Shaping a Minibinder for a Peptidase Surface

This site on the target, a peptidase, poses a mixed chemical problem. Its strands display hydrophobic side chains, while the adjoining loops offer serines, arginines and exposed backbone, and a binder must compensate for whatever water it strips from these polar groups. All structures and binding outcomes here are computed, and none has been tested experimentally.

Target sequence: MFDIVVNMKYFTLKELTKSSTAEAKKLDNTPDETAIKNLNTLVDNVLDPLRELYGKPIIVTSGYRSPEVNRSVNGATSSQHALGEAADITGGSKEENKKLFDLIKDNLPYDLLINEYDYSWVHVSYRDGRLRKLILTIGK

Starting minibinder, 66 residues: MEERLRSIYEKIQTANKEELKAYAGEIPQIYKELSDTADYPAKELERFVKMATKIRNRIDIKLKQQ

Modelled complex:
């Protein structure tokens, strides 16, 4: 892995790779070069602009998941979290999460945008060169 | 995925209460797989999510009728 520039304004690589599962189970959650590049892309195109529009802190509840972490939470084999392409976020309440969801839907690019369990959190993904632009409701 | 969802939908039509509860327990994992994956085109992914939701709703109705 050679020099990768991280140009995140409101987010850090540390918070995007923080995992309570990894800490509890002593699992490595260090992203590889490709995942770091993808996280930069997700932040640059979605999360930083979202934070500016929203105007308040956004909590990343799940960002990058290494293969071991992904397996431990029963994530998909081809998980976008395992690729650094996705983040689960919250504004702290269902009402705030609906605001985040609507801001992304109305203003920002996305591959997949998901209302999870009646706005209990929001899942958003971004893949440069392949945006499915799909909105889903999961749970309930 | 499609074969899994079709099989579950077919089997819940005649499932007993214990079997219905077991199938209901599979739905959250199916949702997790669908929300995570990069592998499906949008139309196919949307269809699978709708199928899983239909199964969950059908199970809920059948369990309430008992």
């Amino acid at each position: 892995m050679f020099d990768i520039v991280v140009n995140m304004k409101y987010f850090t690589l540390k918070e995007l790779t923080k995992s309570s599962t990894a800490e509890a189970k002593k699992l490595d959650n260090t992203p590889d070069e490709t995942a770091i590049k993808n996280l930069n892309t997700l932040v640059d195109n979605v999360l930083d602009p979202l934070r500016e529009l929203y105007g308040k802190p956004i909590i990343v509840t799940s960002g990058y998941r290494s293969p071991e972490v992904n397996r431990s939470v029963n994530g998909a084999t081809s998980s976008q979290h395992a690729l650094g392409e996705a983040a689960d976020i919250t504004g702290g309440s269902k009402e705030e999460n609906k605001k985040l969801f609507d801001l992304i839907k109305d203003n920002l690019p996305y591959d997949l945008l998901i209302n999870e369990y009646d706005y209990s959190w929001v899942h958003v993904s971004y893949r440069d060169g392949r945006l499915r632009k799909l909105i889903l409701t999961i749970g309930k | 995925m499609e074969e899994r969802l079709r099989s579950i939908y077919e089997k819940i039509q005649t499932a007993n209460k214990e079997e219905l509860k077991a199938y209901a327990g599979e739905i959250p994992q199916i949702y997790k797989e669908l929300s995570d994956t990069a592998d499906y085109p949008a139309k196919e992914l949307e269809r699978f999510v709708k199928m899983a939701t239909k199964i969950r709703n059908r199970i809920d109705i059948k369990l309430k009728q008992q």

The binder meets the site with helix 2, helix 3 and the loop between them. Each mutant is made from, and compared with, the current lead: the best design so far, initially the starting sequence. Substitutions always refer to the binder.

1. Is a gain, a loss or no change in binding predicted from E33->Q? A gain. The glutamate, on helix 2, only grazes the target's A76. Glutamine rests against that alanine and hydrogen-bonds to the backbone of target N74, although binder K32 loses its bond to the backbone of target V73. A neutral amide is probably easier than a carboxylate to bring close to this uncharged stretch of loop. This mutant becomes the current lead.

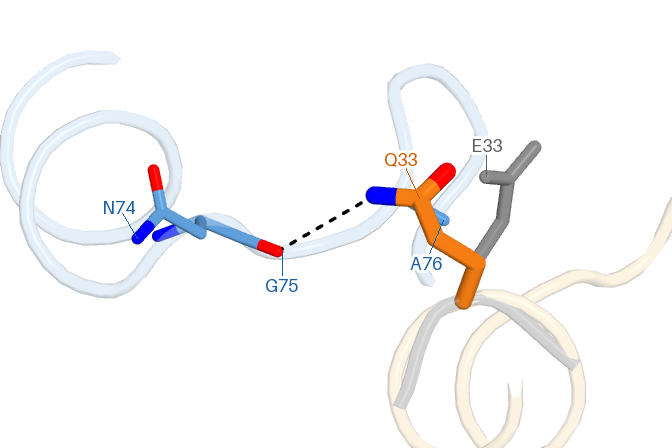
E33->Q beside target N74, G75 and A76, with the old side chain gray, the new one orange and target residues blue. Here and below, any dashes link polar atoms that lie close in one sampled model; some don't hold up in repeat predictions, and the text doesn't count them.

2. Is the modelled effect of V49->A on affinity positive, negative or null? Strongly negative. The valine on helix 3 lies against L136 on a target strand, and with alanine the binder has no reliable placement. A lone methyl group probably cannot reach far enough to cover the leucine. V49 stays.

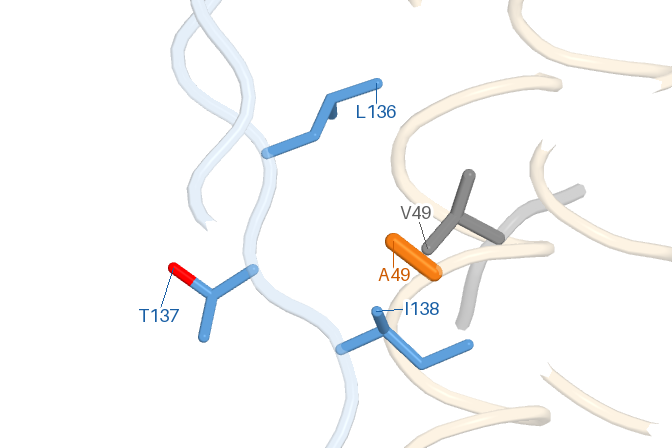
V49->A with target L136, T137 and I138.

3. Does the T37->I + R56->M mutant retain, exceed or fall short of the current lead's predicted binding? It falls far short. In the binder's loop, T37 hydrogen-bonds to target S78 and, through its backbone, to target R132. R56, on helix 3, only skims the target's G139 and K140. The mutant yields no trustworthy bound structure, and the loss cannot be assigned to either substitution alone. Both are dropped.

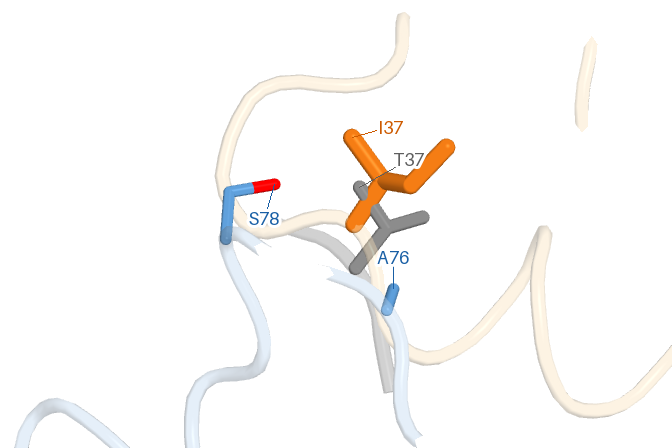
T37->I with target A76 and S78.

4. Is binding expected to be better after E46->L, or not? Not better; about the same. The helix 3 glutamate leans on target L134, whereas leucine makes only glancing contact with target L134 and L136. A more hydrophobic side chain presumably earns little unless it settles onto the surface. The current lead keeps E46.

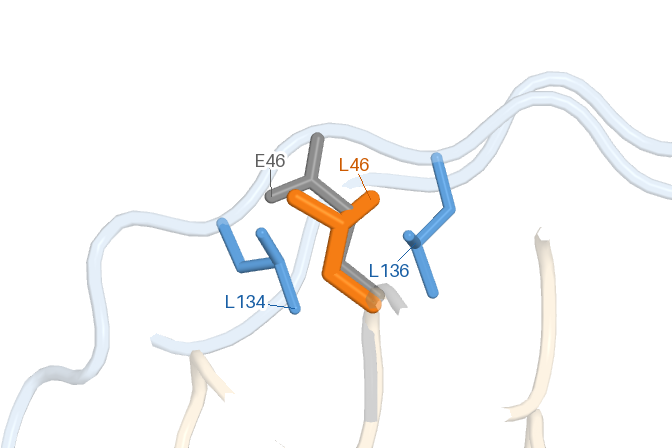
E46->L with target L134 and L136.

5. What does Y31->M do to the computed affinity for the target? Affinity decreases sharply. The tyrosine on helix 2 covers target I138 and G139, while methionine touches only I138. That small difference need not be the cause of so large a drop; the flexibility of methionine, which is costly to hold in one conformation, may matter more. Y31 stays.

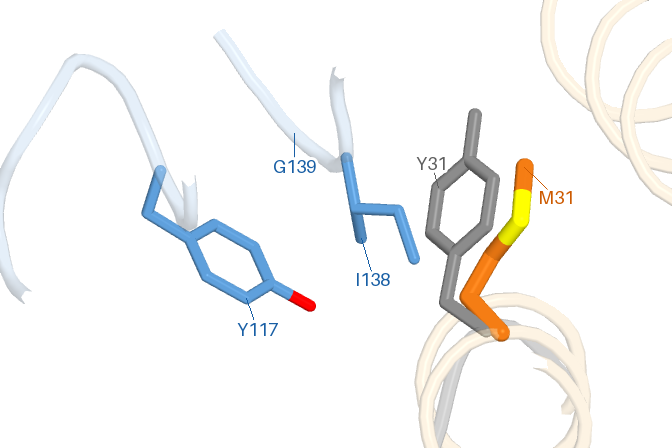
Y31->M with target Y117, I138 and G139.

6. Gain, loss or no change in predicted binding from A38->I? A loss. This loop alanine touches target Q80, and its backbone hydrogen-bonds to target S78 and R130. Isoleucine keeps the S78 bond and adds packing against target S78 and L83, but the R130 bond disappears, as does the backbone bond from binder T37 to target R132. The extra bulk seems to disturb how the loop sits, and A38 is kept.

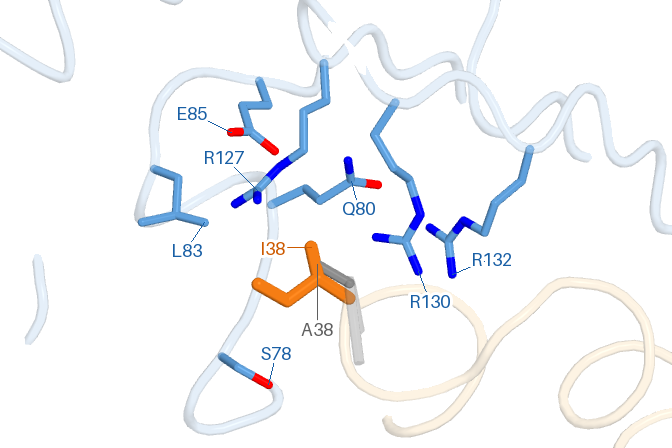
A38->I among target S78, Q80, L83, R130 and R132.

7. Is the predicted effect of A38->E + M51->R on affinity positive, negative or null? Negative, by a wide margin. The bound arrangement becomes too uncertain to read. Because M51, on helix 3, has no lasting contact with the target, suspicion falls on the larger, charged residue at the closely fitted position 38. However, the arginine could also unsettle the binder itself. Neither substitution is kept.

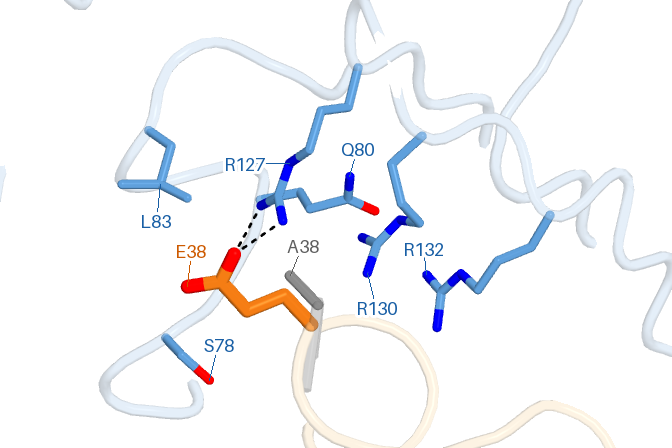
A38->E among target S78, Q80, L83, R127, R130 and R132.

8. Does L45->A retain, exceed or fall short of the modelled binding of the current lead? It falls far short. From helix 3, the leucine nestles among target L112, L134 and L136. The alanine mutant finds no convincing position on the target, which suggests that filling this hydrophobic patch anchors the helix. L45 stays.

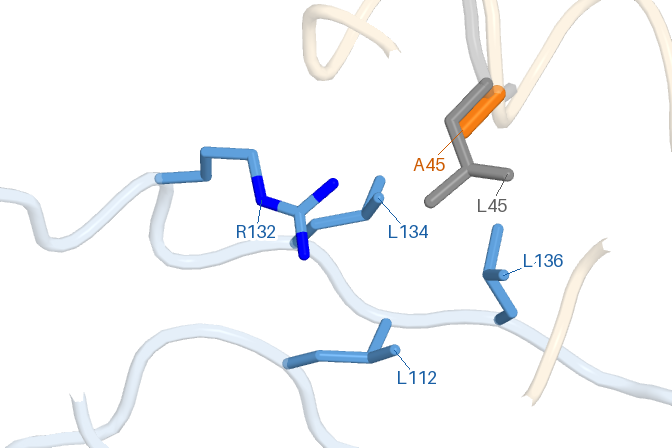
L45->A with target L112, R132, L134 and L136.

9. Is predicted binding better after T37->L + Y40->E, or not? No, it is much worse. Both original loop residues use their backbones to hydrogen-bond with target R132, and T37 also bonds to target S78. No dependable complex emerges for the mutant. Side chains can influence the shape of a backbone, so bulk at 37 or charge at 40 may distort the loop, but their effects cannot be separated. The pair is discarded.

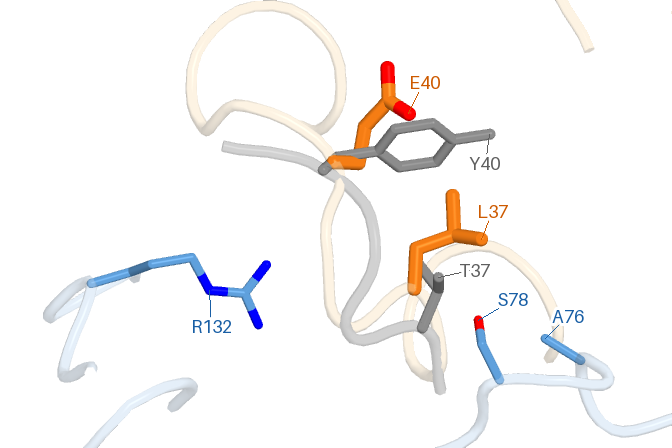
T37->L + Y40->E with target A76, S78 and R132.

10. How does E46->I affect the expected affinity? Affinity decreases. Isoleucine rests on target L134 just as glutamate does, so the contacts do not explain the result. One possibility is that a side chain branched at its beta carbon fits less comfortably in helix 3. E46 stays.

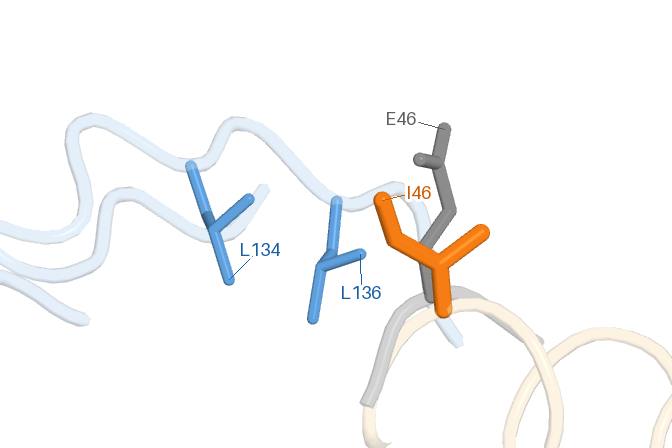
E46->I with target L134 and L136.

11. Does A38->W bring a gain, a loss or no change in computed binding? A loss. Tryptophan preserves the backbone bonds to target S78 and R130, adds a hydrogen bond to the S78 backbone, and spreads over target S78, Q80, L83 and R127. Binder D39 also settles against S78. These richer contacts leave the loss unexplained, though fitting a large ring here may strain the loop. Alanine remains.

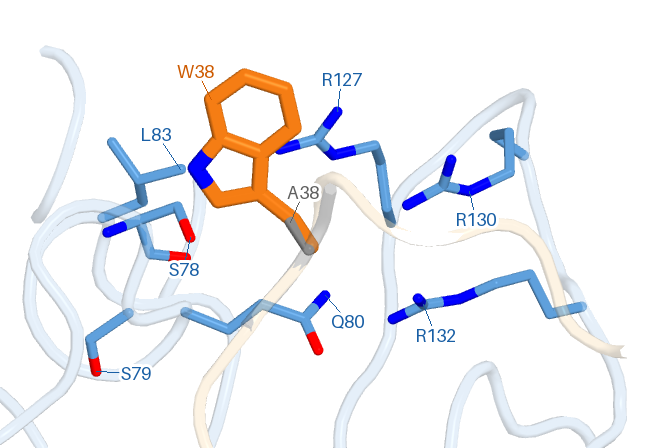
A38->W among target S78, Q80, L83, R127 and R130.

12. Is the effect of Y31->L on predicted affinity positive, negative or null? Essentially null. Like methionine, leucine keeps the contact with target I138 and gives up G139, yet it avoids the penalty. Neither the aromatic ring nor the G139 contact therefore appears essential, and a less flexible hydrophobic group against I138 may be enough. With nothing gained, Y31 stays.

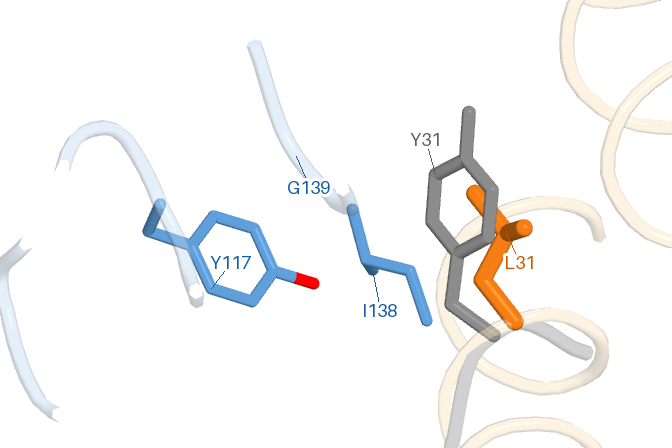
Y31->L with target Y117, I138 and G139.

13. Does the P28->E mutant retain, exceed or fall short of the current lead's computed binding? It exceeds it. The proline on helix 2 hardly reaches target Y117, whereas glutamate lies against that tyrosine and hydrogen-bonds to it. Elsewhere, binder D60 gains a salt bridge with target K140, and binder K32 no longer sits near the like charge of target R65, although binder R56 now approaches the positive K140. The Y117 contact probably helps, and replacing proline may also steady the helix. This mutant becomes the current lead.

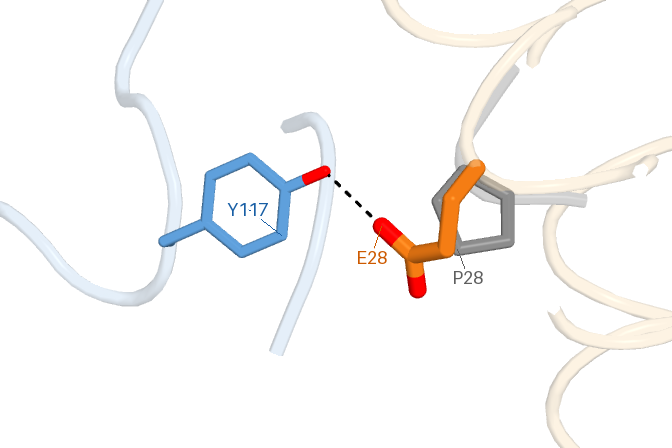
P28->E beside target Y117.

14. Is modelled binding better after K32->R + T37->A, or not? Better, yes. On helix 2, the lysine rests against target N74, while arginine instead forms a salt bridge with E116 on a target strand. In the loop, alanine gives up the hydrogen bond to target S78 but keeps the backbone bond to target R132, so the threonine hydroxyl is dispensable in this setting. The new charge pair is a plausible contributor, but neither substitution is tested alone. Both enter the current lead.

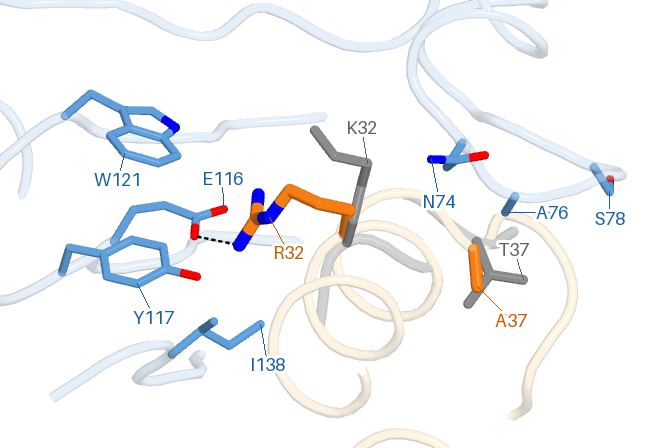
K32->R + T37->A with target N74, A76, S78, E116, Y117, W121 and I138.

15. What happens to predicted affinity with D39->Y? It decreases. The loop aspartate hydrogen-bonds to target S78 and forms a salt bridge with target R127; tyrosine merely lies against S78. Binder N57 gains a hydrogen bond to target K140, while binder E46 loses touch with target L136. Removing a negative charge beside an arginine is the likely cost, and D39 is kept.

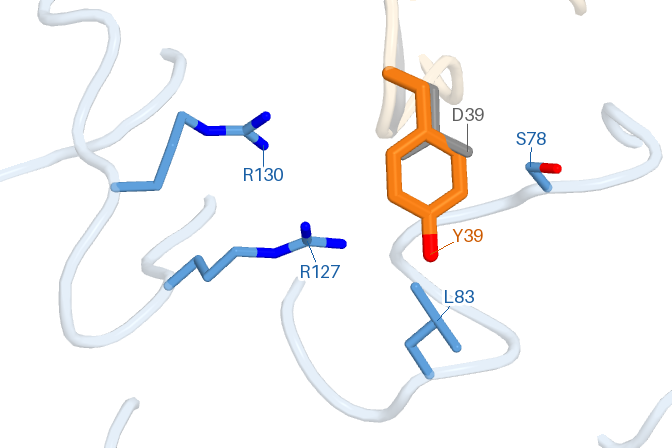
D39->Y with target S78, L83, R127 and R130.

16. Gain, loss or no change in expected binding from Y40->P? No appreciable change. Proline maintains the loop's backbone hydrogen bond to target R132, and binder D36 trades contact with target A76 for target H81. Position 40 seems to contribute mainly through its backbone carbonyl, which proline also supplies. The current lead keeps Y40.

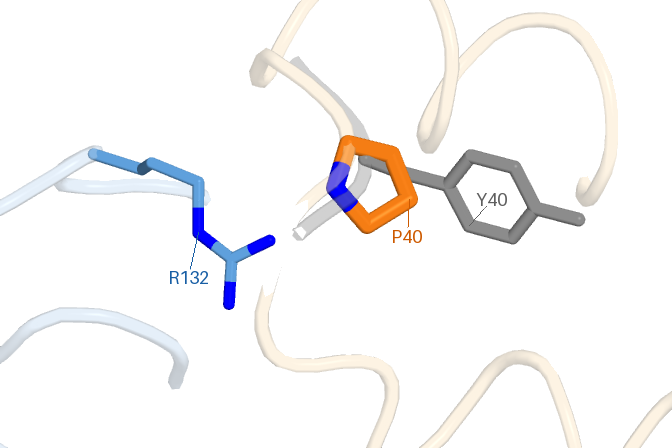
Y40->P beside target R132.

17. Is the computed effect of E46->D on affinity positive, negative or null? Roughly null. In the current lead, the glutamate touches target L134 and L136. The shorter aspartate reaches only L134, while binder A38 gains a backbone hydrogen bond to target R132. These changes may offset each other, or reaching L136 from here may matter little. E46 remains.

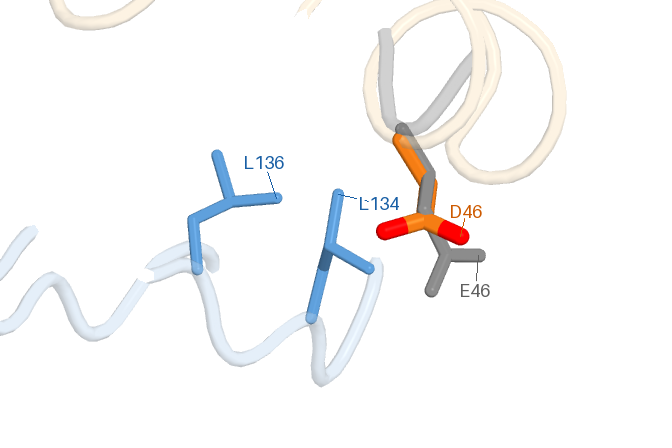
E46->D with target L134 and L136.

18. Is binding predicted to be better after Q33->E + Y40->P, or not? No, it is worse. Restoring glutamate at 33 loosens the contact with target A76, while proline again holds the backbone bond to target R132. Binder Q29 gains a bond to the backbone of target N74, and binder A42 loses its contact with target R132. Since Y40->P alone is neutral and E33->Q alone helps, the glutamate is the likely cause. Neither substitution is adopted.

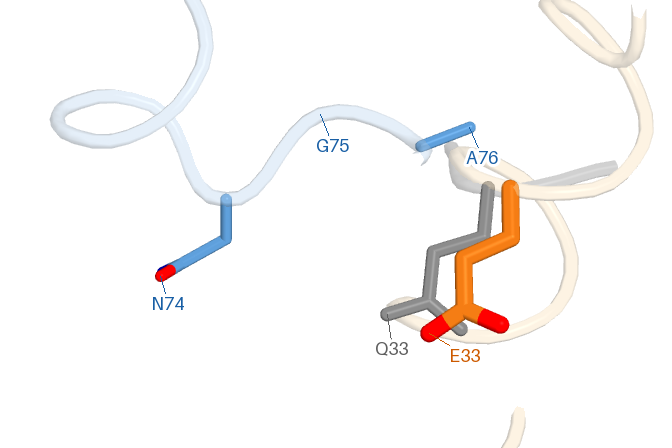
Q33->E beside target N74, G75 and A76.

The best design overall is mutant 14, which carries P28->E + K32->R + E33->Q + T37->A. It is predicted to bind far better than the starting design, and its interface is modelled with confidence.

Final sequence: MEERLRSIYEKIQTANKEELKAYAGEIEQIYRQLSDAADYPAKELERFVKMATKIRNRIDIKLKQQ

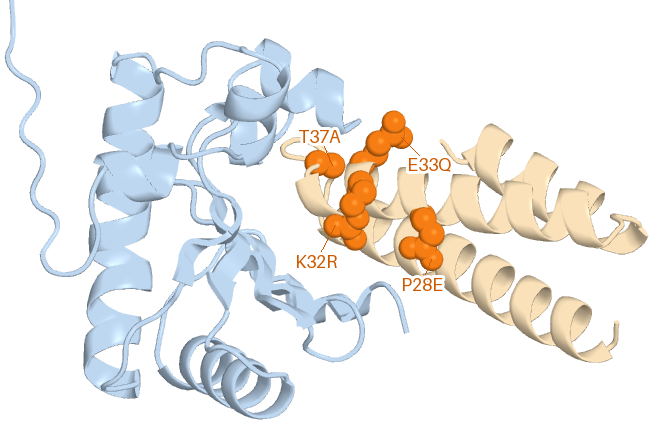
The whole final complex, with the target pale blue, the binder pale orange and the side chains that differ from the start as orange spheres.

For this target, the predictions favor hydrophobic anchors against the strands: binder L45 and V49 over the patch formed by target L112, L134, L136 and I138, and tyrosine or leucine at binder position 31 against I138. On helix 2, they favor glutamate at 28 facing target Y117 and neutral glutamine at 33 beside target A76. Arginine at 32, which reaches target E116, is favored in combination with alanine at 37.

In the binder's loop, the predictions favor small residues at 37 and 38, with the backbone bonded to target S78, R130 and R132, and aspartate at 39 paired with target R127. Binder D36 pairs with target R65, though no substitution tests its importance. Position 40 tolerates proline, and position 46 tolerates leucine or aspartate, without benefit.

The changes to avoid, on these predictions, are trimming 45 or 49 to alanine, methionine at 31, glutamate at 33, bulk at 38 and possibly 37, tyrosine at 39, and isoleucine at 46.